Client: The target is 8-oxo-dGTP diphosphatase from the Patescibacteria group.

Target sequence: MRTIERDIVGAVIVSVDGKILNGKQAVGKEIYPGCWIIPGGGIEDGETKEQALIREVKEETGIDISECVIELVGDTRTATTHKTLRDSGEVVLCNMKLFDFRIKIPQNAAAIKISPSDDLVECIWIDIQELSNFKLAPPSVDLFKQLGYIK

Starting minibinder: GDSEWIREVIELLEEYLEYIRENDPDDVWMIEMLEEFLELLQELDEEANGDDPARREAAMRDAREQAYNLVSFLQEYGDPEEAERIEEILEQ

The predicted pose of the binder on its target:
Amino acid sequence: MRTIERDIVGAVIVSVDGKILNGKQAVGKEIYPGCWIIPGGGIEDGETKEQALIREVKEETGIDISECVIELVGDTRTATTHKTLRDSGEVVLCNMKLFDFRIKIPQNAAAIKISPSDDLVECIWIDIQELSNFKLAPPSVDLFKQLGYIK
Amino acid sequence: GDSEWIREVIELLEEYLEYIRENDPDDVWMIEMLEEFLELLQELDEEANGDDPARREAAMRDAREQAYNLVSFLQEYGDPEEAERIEEILEQ
Repeated sequence: MRTIERDIVGAVIVSVDGKILNGKQAVGKEIYPGCWIIPGGGIEDGETKEQALIREVKEETGIDISECVIELVGDTRTATTHKTLRDSGEVVLCNMKLFDFRIKIPQNAAAIKISPSDDLVECIWIDIQELSNFKLAPPSVDLFKQLGYIK
Repeated sequence: GDSEWIREVIELLEEYLEYIRENDPDDVWMIEMLEEFLELLQELDEEANGDDPARREAAMRDAREQAYNLVSFLQEYGDPEEAERIEEILEQ
């Protein structure tokens, strides 16, 4: 089986009232079924990581973070998954390097307009103190522990 | 499209899940993740055997993607020998 390499950006979006935005992929399209994930995706040709992050967050959530402070908070994690290439139907192993950024928005979660689309069918704001009560994707659990949001 | 491979994957997953429940019952995270994969594959198996040809075709494609996701999950977090057993079914 052929292997490909991809850099993946992820957004830890935090409201001023201490909530983190999570999304859910469509049933049947989920990498981690039943799990909430942070918004994100791959880097396109010619993009910096920050440009890819701004694009993916806008595409998936409708939030424009281009004027926000964007802080790199994770760059040591990797993941491997199977991916079906759209053009050929070839199944490949995709080795991913994960780059996670924190974005603090100076608004309460309720004031931030969300328009889930593209890869996400639903988005919710999860209180940081309630994160461990949700079924989070494994990479998110590790990241949130590193950030001190989960014990 | 023959959907019998989906049931073969489900049977292997049920066997592995039962093994984990008996031998590693404290691994609640693994049990819950495997239960989610099982529920999803069971739903897709049902759709793959339904009355709507377009829904059957989509369910078959989605089930194959999810079975490969299960292989990747087991390779990283579970038993790689179980991942290989499932992958062999998928390569038929």

Consultant: Nothing here is measured; all structures and effects on binding are computed predictions.

Client: What happens with binder Ser72 to Thr?

Consultant: The mutant ranks far lower. Serine rests against target Thr81 and hydrogen-bonds to His82, including its backbone. With threonine there is no reliable placement of the binder. The hydroxyl is still there, so the added methyl branch may crowd a tight site.

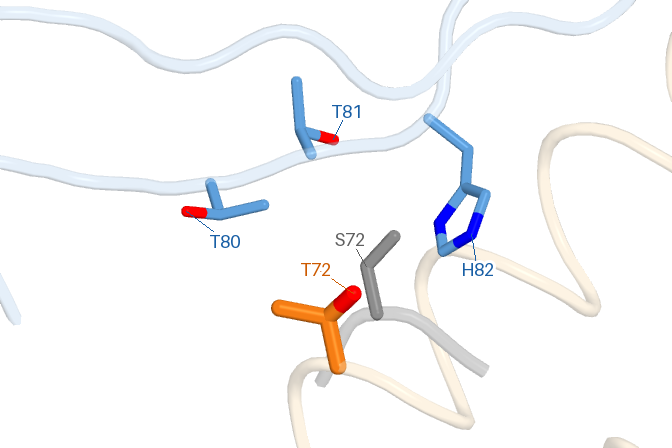
Ser72 to Thr beside target Thr80, Thr81 and His82, with the old side chain gray, the new one orange and target residues blue. Dashes in these pictures mark polar contacts in a single prediction; a bond that most other predictions lack is treated as absent in the text.

Client: And Phe37 to Tyr, Glu65 to Gln and Asn69 to Ala together?

Consultant: They score about level with the start, which remains the working design. Tyr37 keeps the packing on target Pro33 and adds a hydrogen bond to the Ile31 backbone, while Gln65 stays peripheral. Ala69 gives up the bond to the target's Glu30 backbone, and binder Asp62 loses its salt bridge to Lys29. Gains and losses may cancel.

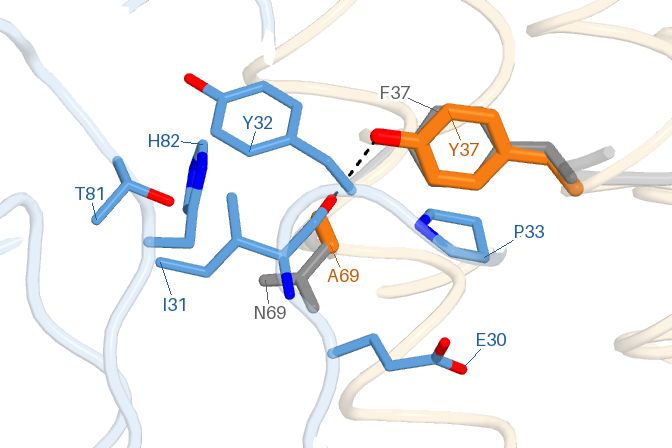
Phe37 to Tyr and Asn69 to Ala near target Glu30, Ile31 and Pro33.

Client: What about Phe37 to Val?

Consultant: It comes out behind in the prediction. Phenylalanine lies against target Pro33, whereas the valine mutant has no dependable pose. Aromatic rings stack well on proline, and valine is probably too short to substitute.

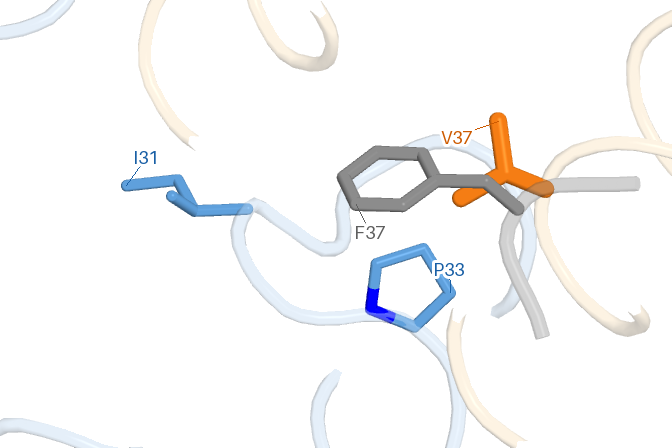
Phe37 to Val beside target Ile31 and Pro33.

Client: How do Glu36 to Ser, Tyr68 to Gln and Glu76 to Asp fare?

Consultant: This is a poorer predicted binder, and its position on the target is uncertain. Originally, Glu36 touches target Pro33 and forms a salt bridge with Lys135, Tyr68 covers His82 and Val91, and Glu76 only grazes Thr80. Losing the tyrosine ring could matter, but the mutations cannot be separated here.

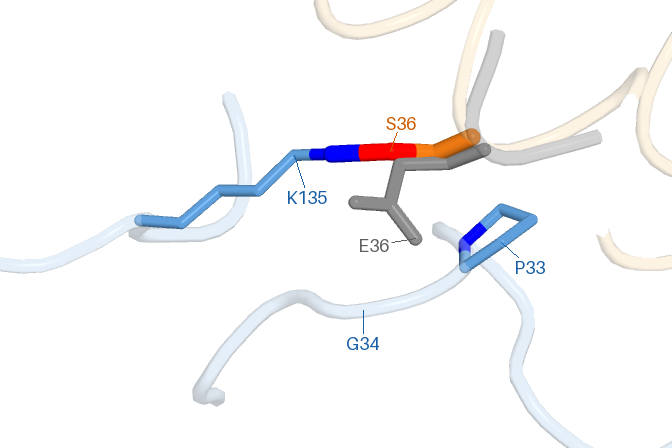
Glu36 to Ser near target Pro33, Gly34 and Lys135.

Client: What does Gln66 to His do?

Consultant: It ranks about the same, so glutamine stays. Gln66 hydrogen-bonds to the backbone of target Gly28 and Glu30, while histidine merely brushes Glu30. The contacts don't explain why that loss costs so little.

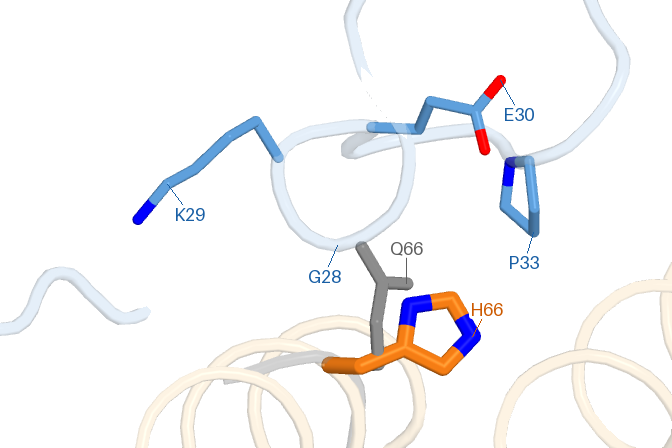
Gln66 to His beside target Gly28, Lys29 and Glu30.

Client: And Ser72 to Asp?

Consultant: That scores far above the start and becomes the working design. Aspartate preserves serine's contact with target Thr81 and its hydrogen bonds to His82, and now also packs against that histidine, which binder Val71 stops doing. A carboxylate is a strong hydrogen-bond acceptor, and it plausibly suits this site without threonine's branching next to the backbone.

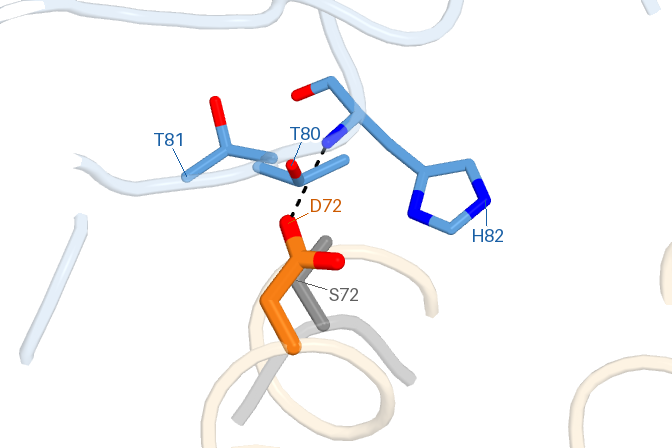
Ser72 to Asp beside target Thr80, Thr81 and His82.

Client: What about Asp62 to Gly, Gln66 to Ile and Glu87 to Leu?

Consultant: The mutant is inferior to the working design by the score. Gly62 cannot form the salt bridge to target Lys29, Ile66 touches Gly28 without glutamine's backbone bonds, and Leu87 drops a hydrogen bond to His82. Each removes a polar link, so any could contribute.

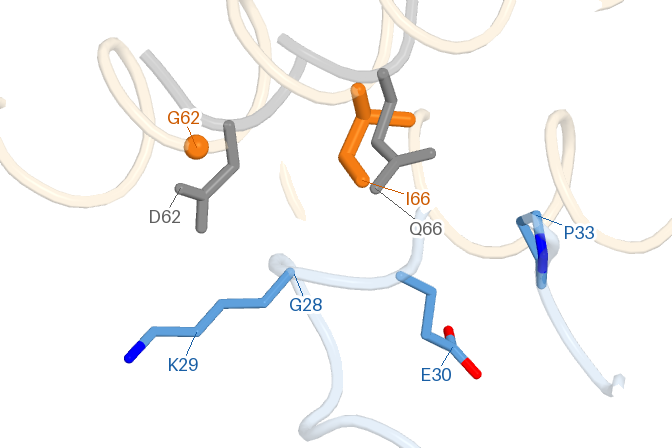
Gln66 to Ile and Asp62 to Gly near target Gly28, Lys29 and Glu30.

Client: And Gln66 to Ile alone?

Consultant: It also ranks lower. Isoleucine still leans on target Gly28, but its side chain cannot hydrogen-bond to Gly28 or Glu30. Histidine lost those bonds without a penalty in the earlier design, so isoleucine's shape or nonpolar character may be part of the cost.

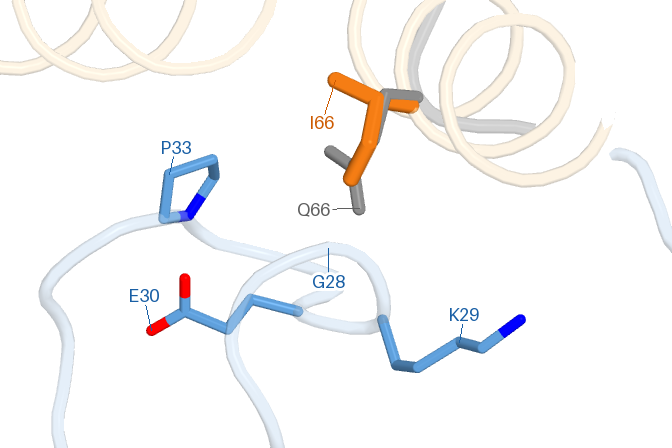
Gln66 to Ile beside target Gly28, Lys29 and Glu30.

Client: How does Tyr77 to Asp turn out?

Consultant: It scores below the working design. The tyrosine ring rests on target Pro138, which aspartate hardly reaches. A short, charged side chain is probably a poor cover for that nonpolar surface.

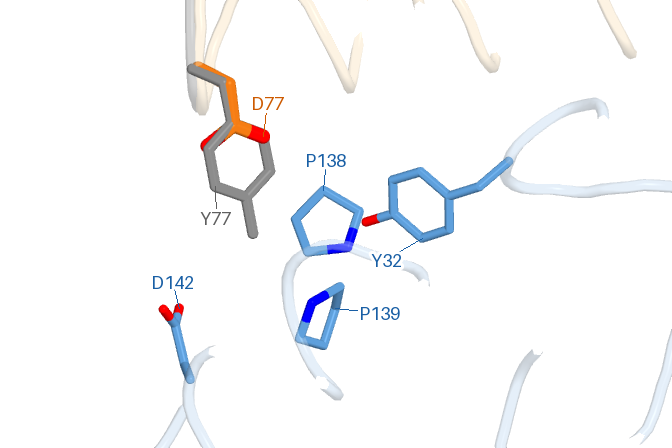
Tyr77 to Asp near target Pro138, Pro139 and Asp142.

Client: What about Asn69 to Arg?

Consultant: Arginine comes out behind in the prediction. It keeps asparagine's bond to the target's Glu30 backbone and its contact with Ile31, adding a bond to the Lys29 backbone and packing on Glu30. However, binder Leu40 leaves Pro33, and Gln66 loses its packing on Gly28 and its bond to Glu30. The long side chain seems to gain at its neighbors' expense.

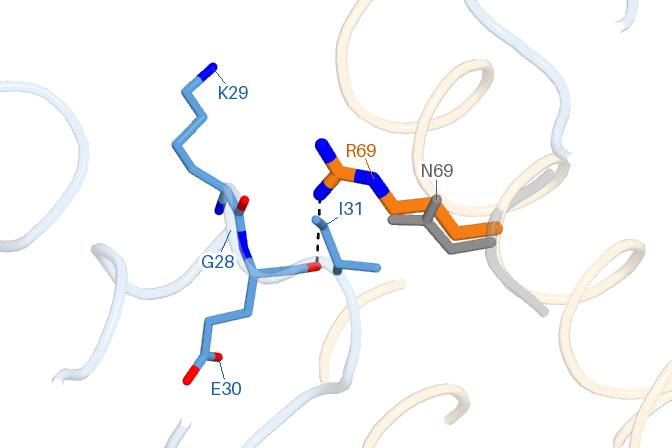
Asn69 to Arg beside target Lys29, Glu30 and Ile31.

Client: And Glu18 to Ala, Glu32 to Asp and Gln66 to Ile?

Consultant: Together they make a much poorer predicted binder. Position 18 has no lasting target contact either way, Asp32 loses a faint touch on target Lys135, and Ile66 again lacks glutamine's backbone bonds. These contacts don't explain a larger drop than with isoleucine alone.

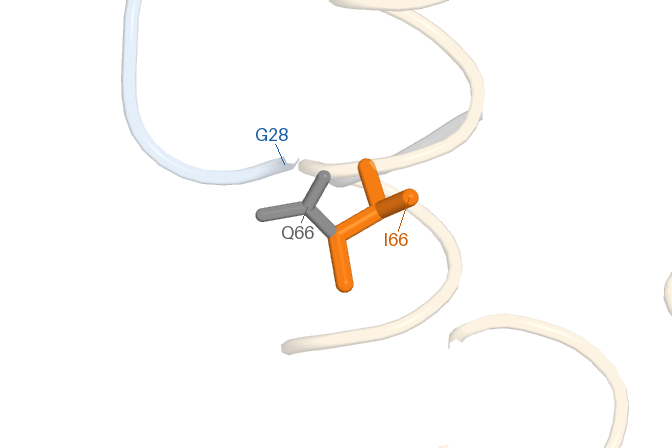
Gln66 to Ile near target Gly28, with the old binder overlaid on the new pose.

Client: What does Asp62 to Phe do?

Consultant: It ranks far below the working design. The salt bridge to target Lys29 goes, and the ring scarcely meets Gly28. Binder Gln66 also lets go of Gly28 and Leu40 of Pro33, although Glu32 gains contact with Lys135. Since an earlier mutant lost that bridge at no net cost, disruption by the bulky ring is the likelier cause.

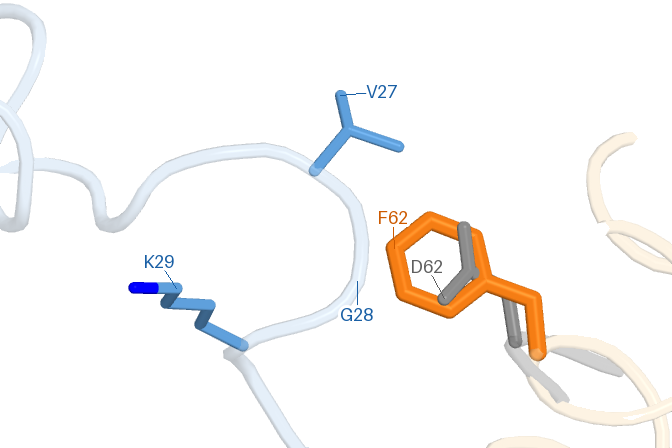
Asp62 to Phe beside target Val27, Gly28 and Lys29.

Client: How about Trp29 to Met, Glu65 to Asn and Gln66 to Ile?

Consultant: This mutant comes out ahead in the prediction, and the working design takes all three. Met29 reaches target Pro138, where tryptophan has no stable contact in the preceding design. Asn65 bonds to the Gly28 backbone, which glutamate did not, and Ile66 packs against Gly28 and Glu30. Binder Glu36 gains contact with Gly34, and Asp62 trades its Lys29 bridge for packing on Gly28. Asn65 may replace a bond that isoleucine cannot make, though no mutation can be credited alone.

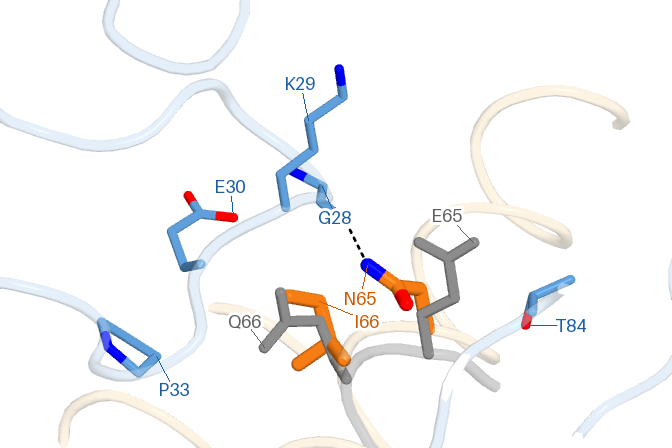
Gln66 to Ile and Glu65 to Asn near target Gly28, Lys29 and Glu30.

Client: And Glu36 to Ser by itself?

Consultant: It is superior by the score and is carried forward. Serine stays against target Pro33, loses touch with Gly34, and replaces the Lys135 salt bridge with a hydrogen bond. A compact polar group may fit this spot better. That also suggests the other mutations, or the different background, account for the earlier setback involving Ser36.

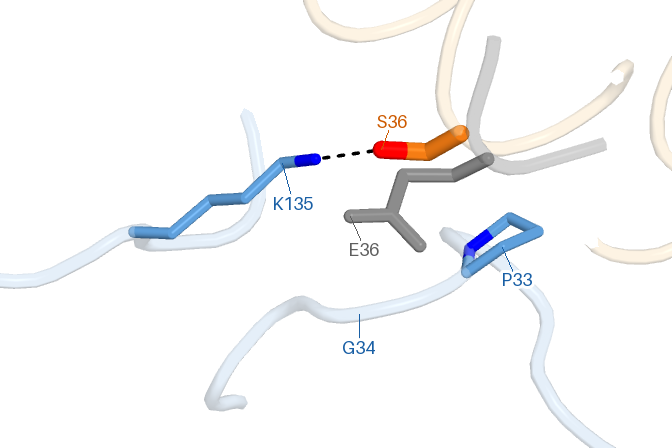
Glu36 to Ser beside target Pro33, Gly34 and Lys135.

Client: What about Glu32 to Asp, Arg61 to Lys and Asp62 to Gly?

Consultant: The combination scores far below the working design. Position 32 only skims target Lys135 before and after, position 61 has no persistent contact, and Gly62 loses most of the contact with Gly28. That hardly explains the drop. Both mutants with Asp32 do badly, perhaps because aspartate is less comfortable in a helix, but neither isolates it.

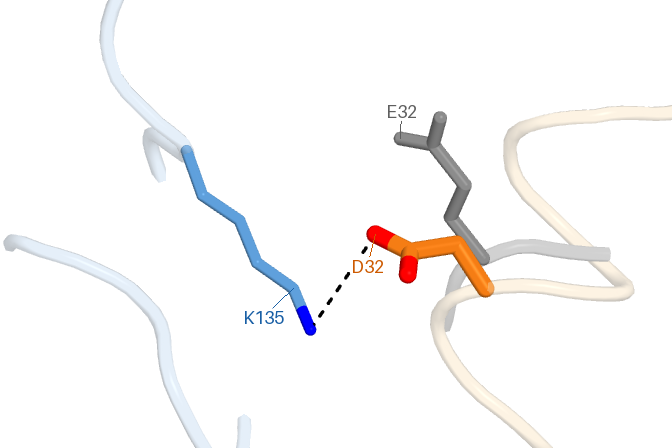
Glu32 to Asp near target Lys135.

Client: And Met29 to Gln, Asp72 to Ser and Glu76 to Trp?

Consultant: They fall far behind in the prediction. Ser72 retains the hydrogen bonds to target His82 but gives the packing there back to binder Val71. Trp76 forfeits a salt bridge to target Arg77 and just grazes Thr78. Neither residue at position 29 holds a steady contact in this comparison. Undoing Asp72 probably hurts, given its effect alone, and the lost bridge may add to that.

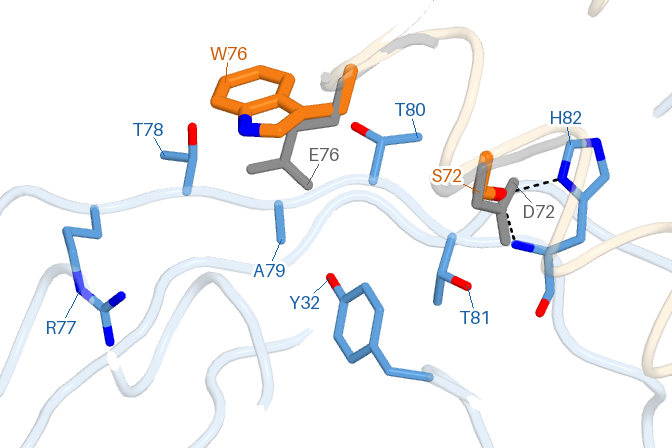
Asp72 to Ser and Glu76 to Trp near target Arg77, Thr78, Thr81 and His82.

Client: How do Leu13 to Thr, Leu40 to Ala and Asp62 to Gly fare?

Consultant: The mutant ranks higher and becomes the working design. Position 13 makes no regular target contact either way. Ala40 keeps leucine's contact with target Pro33 but not Val27, Gly62 only brushes Gly28, and binder Ile66 now reaches Pro33. Smaller side chains may let this target loop settle closer, though the individual effects are unresolved.

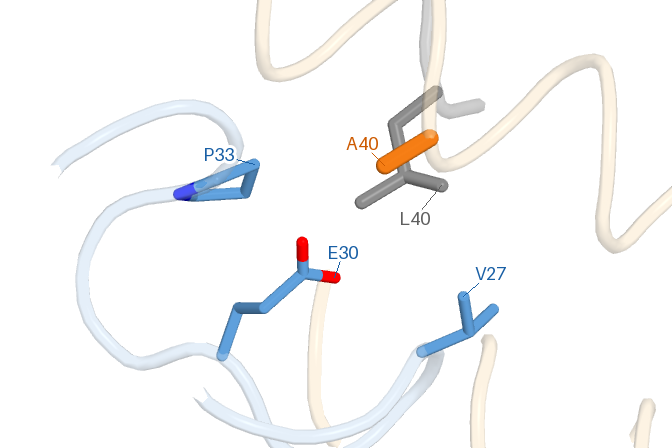
Leu40 to Ala near target Val27, Glu30 and Pro33.

Client: Which design is best overall?

Consultant: That one. It scores far above the start and has a confidently predicted interface. It carries Leu13 to Thr, Trp29 to Met, Glu36 to Ser, Leu40 to Ala, Asp62 to Gly, Glu65 to Asn, Gln66 to Ile and Ser72 to Asp.

Its sequence: GDSEWIREVIELTEEYLEYIRENDPDDVMMIEMLESFLEALQELDEEANGDDPARREAAMRGARNIAYNLVDFLQEYGDPEEAERIEEILEQ

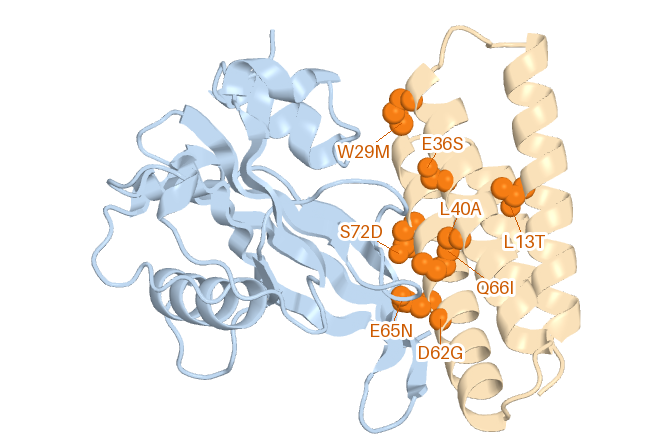
The final complex, with the target pale blue, the binder pale orange and side chains that differ from the start as orange spheres.

Client: So what does this target want from a binder?

Consultant: The predictions most clearly favor aspartate at binder position 72, against the target strand bearing Thr81 and His82. Binder Tyr68 and Glu87 also engage that histidine.

Along the target loop from Val27 to Cys35, they favor compact polar side chains bonding to exposed backbone, as binder Asn65 and Asn69 do, with nonpolar packing from Met33, Ala40, Leu44, Ile66 and Phe73. Ile66 is favored only in combination, alongside Met29 and Asn65.

The target's prolines appear to want aromatic cover: binder Phe37 on Pro33, and Tyr77 on Pro138, where Met29 also sits in the final model. Target Lys135 is served by a small polar residue at binder position 36, with no need for a salt bridge.

The predictions argue against threonine at binder position 72, valine at 37 and aspartate at 77, and against bulky residues such as Phe62 or Arg69 that appear to unsettle neighboring contacts.